# Side-chain requirements of a minibinder against a bacterial dehydratase

The starting design is a 79-residue minibinder with no reliably predicted position on its target, the (3R)-hydroxymyristoyl-[acyl-carrier-protein] dehydratase of Gammaproteobacteria.

Target sequence: MMLPEETGRSLEHSSATFCLTLSPELFWFKGHFPQQALLPGVTQIHWAVHYATEAFALNRRFSGIDVVKFQRPLFPGESVVLTLSWDEEKGRLSFQYRCQDAIASSGRIDLCL

Starting binder sequence: SRRRFFLIIEIFELDGAPENSEPRFVVVLYLIGGNTLYARAAEGRKGNTLFGVSFLFPDEEMAEESEEEFRRFVRELTR

In silico complex, binder last:
Amino acid sequence: MMLPEETGRSLEHSSATFCLTLSPELFWFKGHFPQQALLPGVTQIHWAVHYATEAFALNRRFSGIDVVKFQRPLFPGESVVLTLSWDEEKGRLSFQYRCQDAIASSGRIDLCL
Amino acid sequence: SRRRFFLIIEIFELDGAPENSEPRFVVVLYLIGGNTLYARAAEGRKGNTLFGVSFLFPDEEMAEESEEEFRRFVRELTR
């Protein structure tokens, strides 16, 4: 299992919200970390691009990250809200993961043609 | 000149009894936005701090050439 369970979505022109449940069966929890499973930061970036590509019908390639912060670990079984904002002119994807109404992580991803 | 890799650092504080571990190094392949990213990652625990560090490369050769530098960086970070 490579993707979270999606329990809801809201799509608009340049923004999208996804409600996700982090199944304990997710591959990304295996061995990260041995004594405390939590969702890797790279996996959070991976999913942000995955969902944004679908939501905004993108045909772009990953070219960088900017101002990425991981403020709270995300644990197996938790529900999170992923918020995405796309700036077509700059080719920039902004993401934020929230858990229990608090920011867990946020950042910007550059996607180029 | 532009960076040839991307650095991700995760640092979290935990409650409970402190514990130490040696850094555990892994090679990970990510498919992001139609690109393959070649990751060198390390994870571990020092006291009540969990850490995760990743170098992400668009090119497998660059990842391989940088492996010794990555390991040195992680060991210095966790000294």

All structures and binding changes described here come from a structure prediction model, and none is measured. Each mutant is made from, and compared with, the best design so far, called the parent. Mutations always refer to the binder.

## 1. F12Y

The F12Y mutant is predicted to bind more strongly than the starting design. The binder now takes up a defined position, with Y12, on its first strand, lying against target loop residues L38, F70, Q71, R72 and P73. Tyrosine keeps the aromatic ring and adds a hydroxyl, which may suit a site that mixes polar and nonpolar groups, although no hydrogen bond from it is seen. F12Y is carried forward.

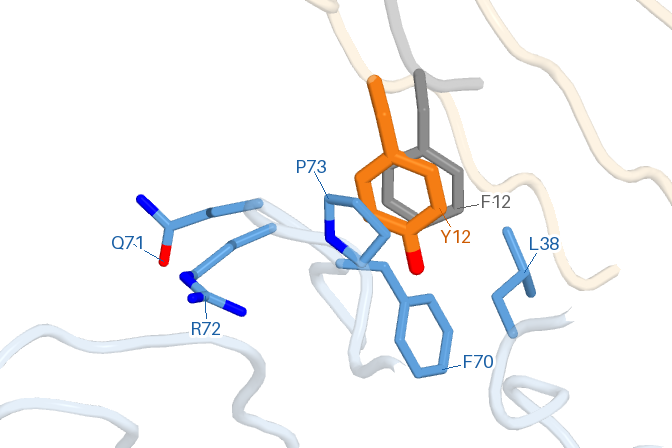
F12Y beside target L38, F70, Q71, R72 and P73, with the old side chain in gray, the new one in orange and target residues in blue. The close-ups each come from a single predicted structure, whose polar contacts are dashed; the discussion ignores those that don't recur across predictions.

## 2. E10D

Relative to the parent, E10D is predicted to bind far more weakly. Binder E10, also on the first strand, hydrogen bonds to the backbone of target G41 and rests against G41 and F70. With aspartate, the model can no longer place the binder reliably. The charge is unchanged, so the likely problem is reach: a side chain shorter by one methylene may fall short of that backbone. E10 stays.

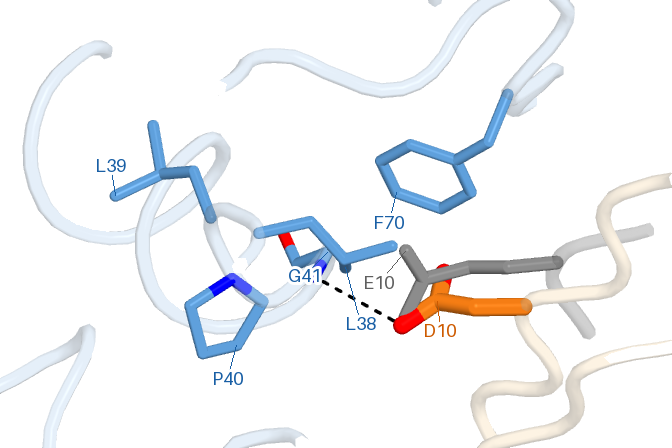
E10D with target L38, L39, P40, G41 and F70.

## 3. P58F

P58F brings a large improvement in predicted binding. The proline, in a binder loop, has no consistent contact with the target, whereas phenylalanine reaches target strand residues F62 and S63. Binder G33 also gains a backbone-to-backbone hydrogen bond with F62. The new ring plausibly covers nonpolar surface and helps settle the binder against this strand. The mutant becomes the parent.

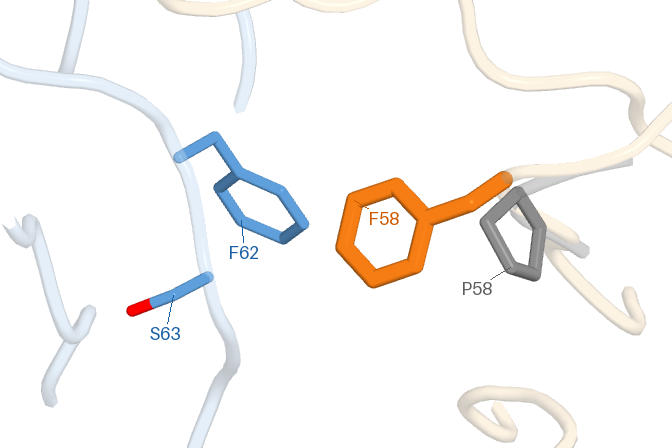
P58F with target F62 and S63.

## 4. Y12W

Y12W is expected to bind the target much more loosely. In the current parent, Y12 touches target L38, R72 and P73; tryptophan keeps these and adds target F33. The contacts alone do not explain the loss, though the larger indole may fit awkwardly among the loops. Tyrosine is retained.

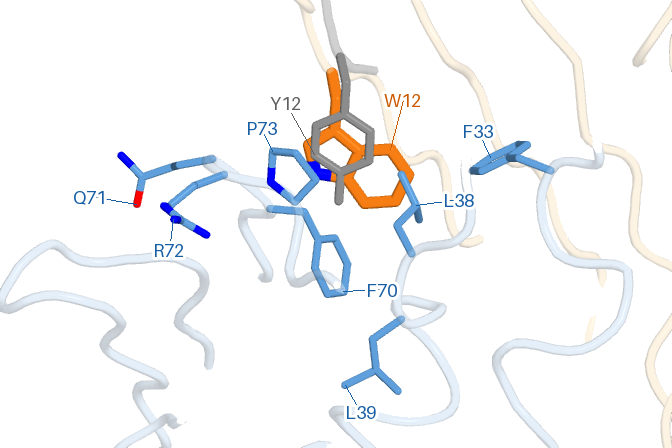
Y12W with target F33, L38, L39, F70, Q71, R72 and P73.

## 5. Y12Q

Against the parent, Y12Q loses heavily in predicted binding. The binder no longer has a well-defined placement. Glutamine is polar but lacks the flat ring that tyrosine lays against target L38, R72 and P73. Since phenylalanine also fares worse, the site appears to favor ring and hydroxyl together. The parent is unchanged.

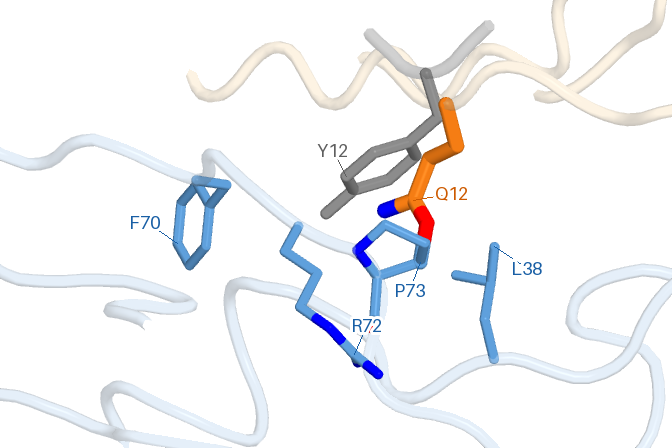
Y12Q with target L38, F70, R72 and P73.

## 6. I32F

With I32F, the modelled complex is much more loosely bound. On the binder's second strand, isoleucine and phenylalanine both meet H46 and V49 of a target helix, along with target F62. Unchanged partners leave the result unexplained, but a rigid ring may be too bulky for the space between helix and strand. I32 is kept.

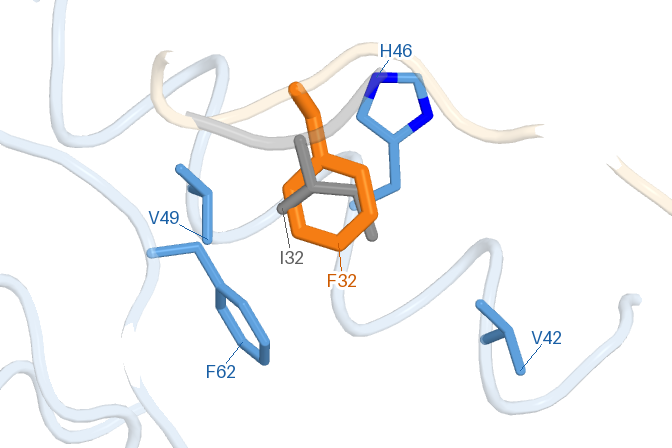
I32F with target V42, H46, V49 and F62.

## 7. L50I

The L50I mutant is predicted to be neither stronger nor weaker than its parent. Either isomer, on the binder's fourth strand, lies against target F33 and Q36, suggesting that this loop surface tolerates a shift in branching. Elsewhere, binder N35 loses a hydrogen bond to target R61 with no evident net cost. The mutation is not adopted.

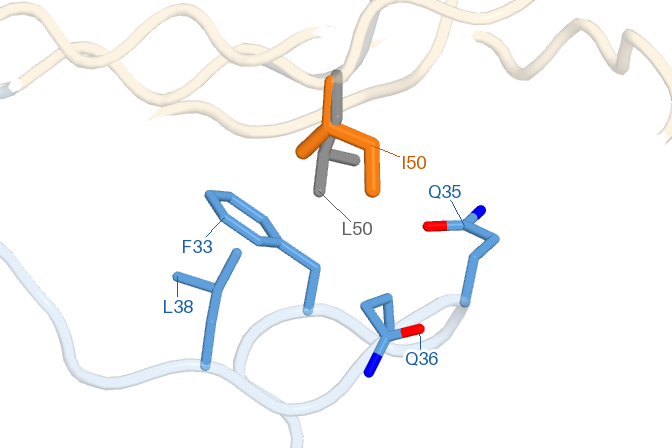
L50I with target F33, Q35, Q36 and L38.

## 8. F58V

Compared with the parent, F58V is weaker in predicted binding. Valine gives up the ring's contacts with target F62 and S63, and a new contact between binder N35 and F62 does not compensate. Like proline, valine is nonpolar but seems too short to reach the target from this loop. F58 remains.

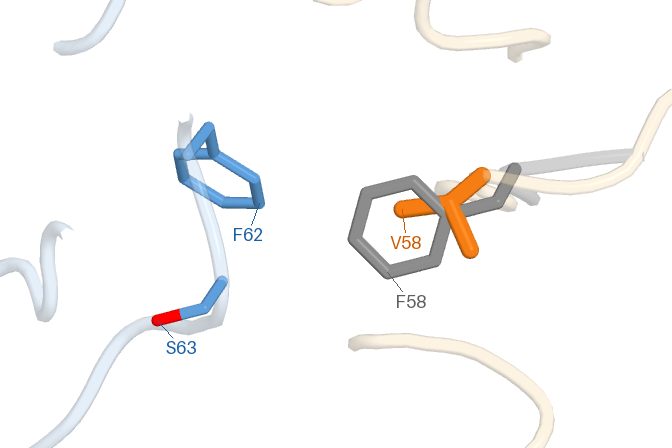
F58V with target F62 and S63.

## 9. G33F

G33F makes little difference to predicted binding. This binder loop position exchanges its backbone hydrogen bond with target F62 for ring contacts with target I45, H46, V49 and F62. Binder F6 gains target S63, but binder I8 loses I65, and binder I32 loses V49 and F62. The ring apparently takes over surface that its neighbor already covered, so gains and losses may cancel. Glycine is retained.

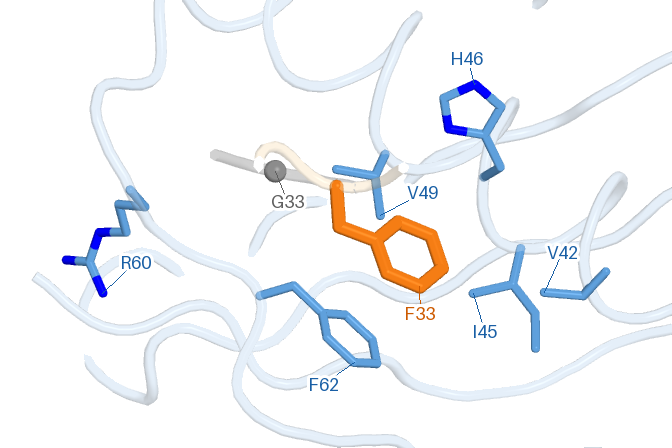
G33F with target V42, I45, H46, V49, R60 and F62.

## 10. F6V and I8V

Together, F6V and I8V are predicted to bind the target more tightly. Both shrink side chains on the first strand. Binder position 6 keeps target F62 and I65 while releasing G64, and position 8 keeps V42 and F70 while exchanging I65 for I45. Binder Y12 also regains target Q71. Compact, β-branched residues may let the strand seat better on this hydrophobic surface, but neither mutation can be credited separately. Both are carried forward.

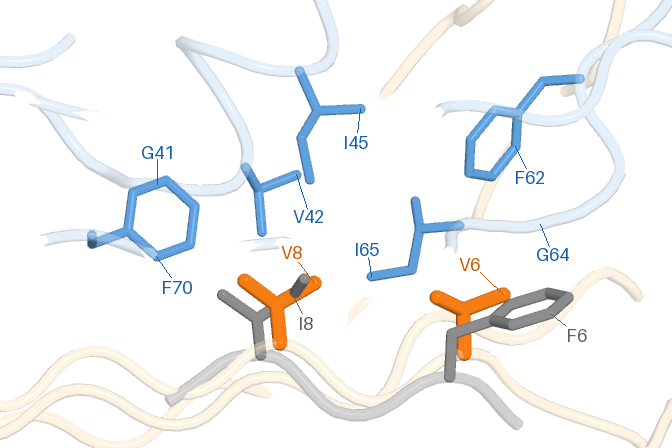
F6V and I8V with target G41, V42, I45, F62, G64, I65 and F70.

## 11. G34S and G52S

The G34S and G52S pair roughly ties with the parent in predicted binding. Binder loop position 34, previously unengaged, now hydrogen bonds to the backbone of target R60, while position 52, on the fourth strand, only grazes target F33 before and after. Binder N35 and L56 gain contacts with target R61 and F62, respectively. However, the bond from binder G33 to F62 disappears, as do contacts from binder E10 to P40 and L50 to Q36. This looks like an even trade, and neither serine is kept.

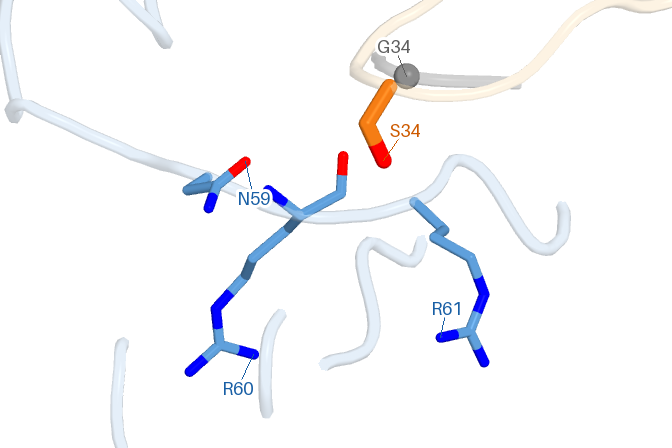
G34S with target N59, R60 and R61.

## 12. E43W

With E43W, the modelled complex seems about as tightly bound as before. Binder E43, on the third strand, hydrogen bonds to target H32 and touches H32 and F33. Tryptophan forfeits the bond but extends to target P40, while binder E10 loses P40 and binder L50 loses Q36. Broader nonpolar contact may offset these losses without adding more. E43 stays.

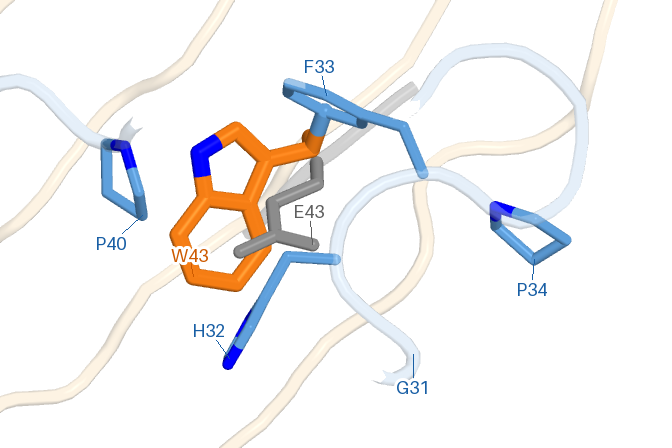
E43W with target G31, H32, F33, P34 and P40.

## 13. R79S

The R79S mutant is expected to bind about as well as its parent. Neither residue at the binder's C-terminus engages the target consistently, which probably explains the indifference. Binder Y12 loses target Q71 even so, suggesting that this contact is marginal. The parent stands.

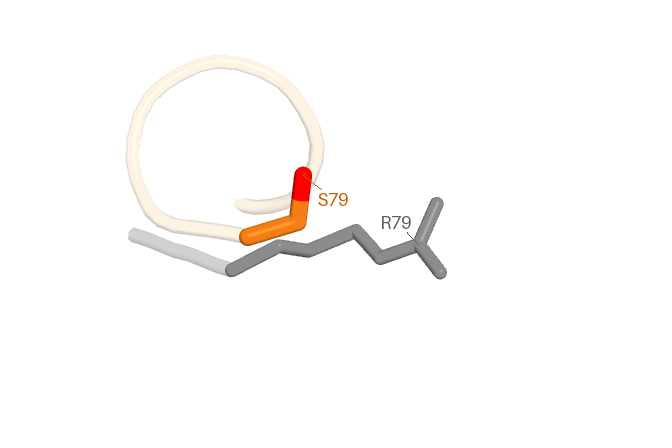
R79S, with no target residue near enough to be drawn.

## 14. F58P

Set against the parent, F58P is far weaker in predicted binding. Restoring proline removes the loop's contacts with target F62 and S63, the backbone bond between binder G33 and F62, and binder Y12's contact with Q71. This mirrors the earlier gain and supports a need for the ring's reach even with V6 and V8 present. F58 is kept.

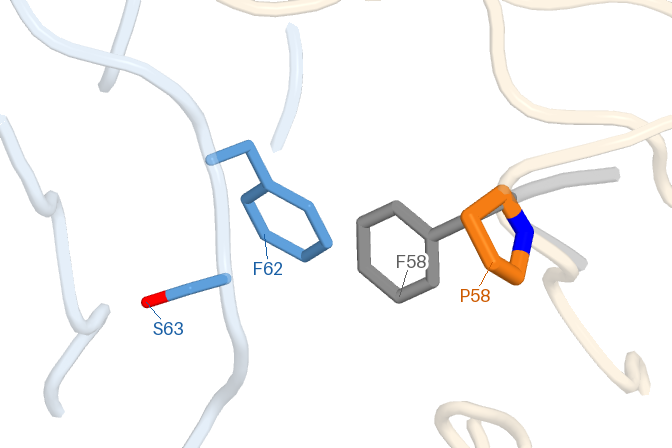
F58P with target F62 and S63.

## 15. E13P and G16I

E13P with G16I causes a large drop in predicted binding. Neither position, on the first strand and the following loop respectively, holds a contact with the target before or after. Yet binder Y12 loses target Q71, and binder E43 loses its hydrogen bond to H32. The effect is probably indirect: proline removes a backbone hydrogen-bond donor beside Y12, and isoleucine restricts a flexible loop. Either could be responsible, and both are discarded.

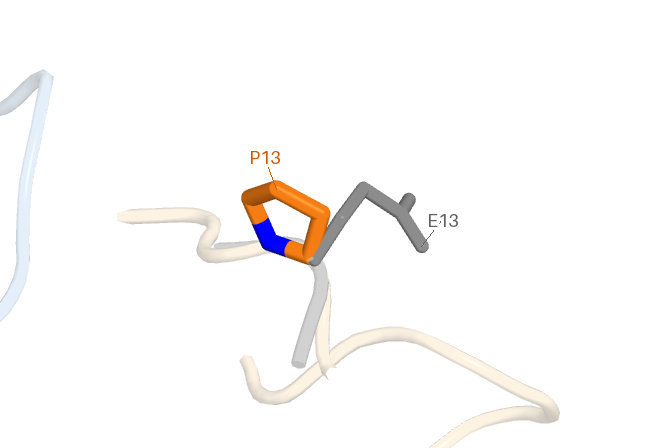
E13P, with no target residue close enough to appear.

## 16. L56I

L56I is predicted to bind the target more loosely. Both isomers touch target V42 from the fourth strand. Binder N35 gains a contact with target R61, but binder Y12 loses Q71 and binder G33 loses its backbone bond to F62. Branching nearer the backbone may shift the local fit, although the contacts do not establish a cause. Leucine remains.

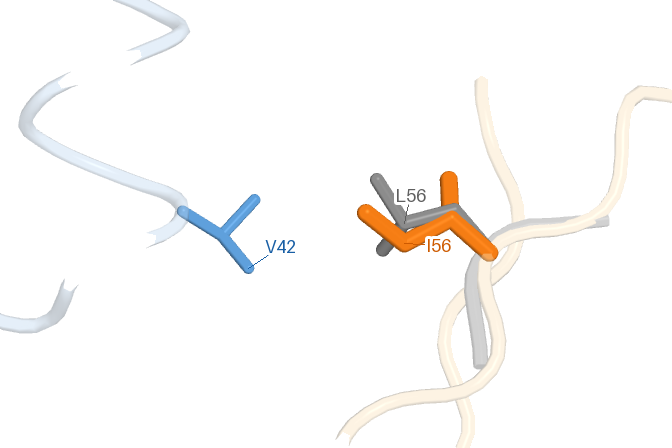
L56I with target V42.

## 17. V6A

Against the parent, V6A loses by a wide margin in predicted binding. Alanine still touches target I65 but no longer reaches F62. Binder V8 also loses target I45, Y12 loses Q71, and R24 loses a hydrogen bond to the backbone of target G31. A lone methyl probably underfills a site that valine and phenylalanine can both span, unsettling the wider interface. V6 is retained.

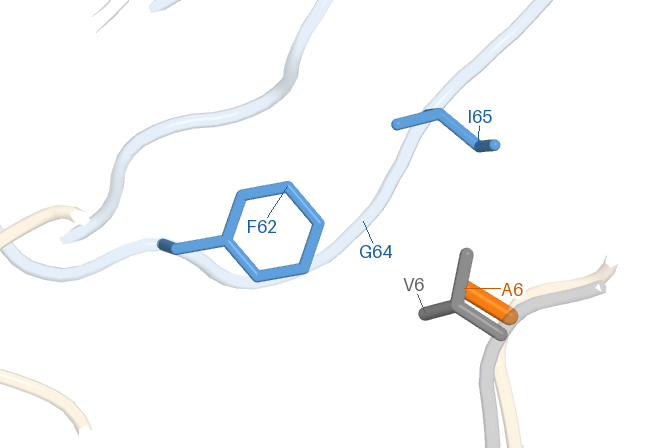
V6A with target F62, G64 and I65.

## 18. V6W and Y12D

With V6W and Y12D, the modelled complex is far more loosely bound. The model finds no dependable arrangement to replace the parent's, in which V6 meets target F62 and I65 and Y12 meets the loops around L38 and P73. Tryptophan may crowd the first site, while aspartate substitutes a small charged group for the ring at the second. Their effects cannot be separated, and neither is adopted.

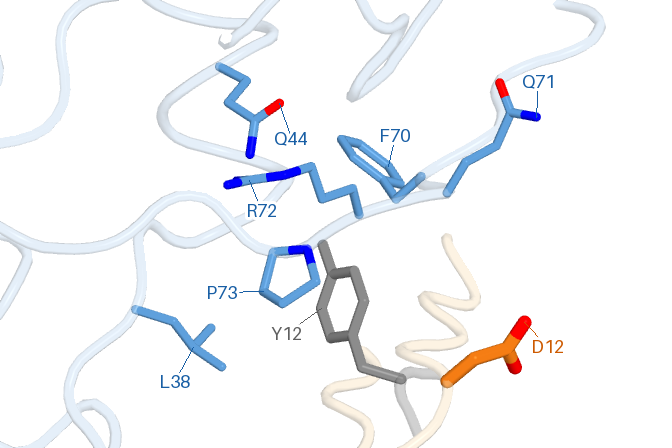
Y12D with target L38, Q44, F70, Q71, R72 and P73.

## The best design and the preferences of the target

The best design is mutant 10, which carries F6V, I8V, F12Y and P58F. Its interface is modelled with confidence, and its predicted binding is far better than that of the starting design.

Final binder sequence: SRRRFVLVIEIYELDGAPENSEPRFVVVLYLIGGNTLYARAAEGRKGNTLFGVSFLFFDEEMAEESEEEFRRFVRELTR

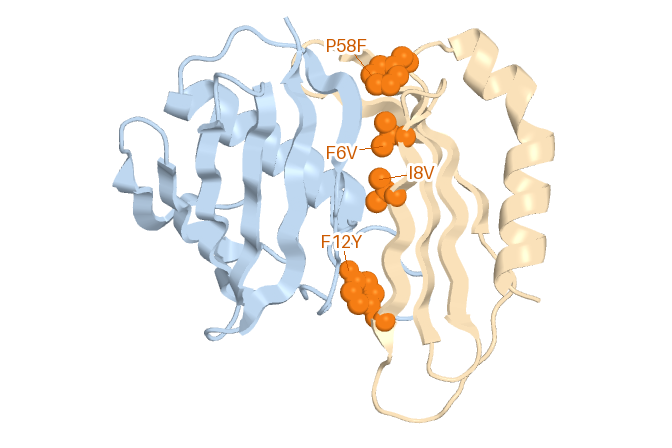
The final complex, with the target in pale blue, the binder in pale orange and side chains that differ from the start as orange spheres.

The predictions favor a binder whose first strand matches the target in both size and chemistry. Valines at binder positions 6 and 8, favored as a pair, cover target V42, I45, F62, I65 and F70. Glutamate at position 10 reaches the backbone of target G41, and tyrosine at position 12 fits against target L38 and F70 through P73.

Target F62 is a second focus. Here the predictions favor phenylalanine at binder position 58 and isoleucine at 32, which also meets target H46 and V49. Nearby, leucine is preferred to isoleucine at binder position 56, against target V42. Binder positions 33, 43, 50 and 79 tolerate the substitutions tried, as do 34 and 52 together, without predicted gain.

The predictions disfavor shortening the binder's key side chains, as in V6A, E10D and F58V, restoring proline at 58, or replacing Y12 with any alternative tried. They also warn against larger rings at 12 and 32, and against the E13P and G16I pair, even though it lies off the contact surface. Additional contacts do not by themselves improve predicted binding; the favored side chains appear to reach their partners without displacing their neighbors.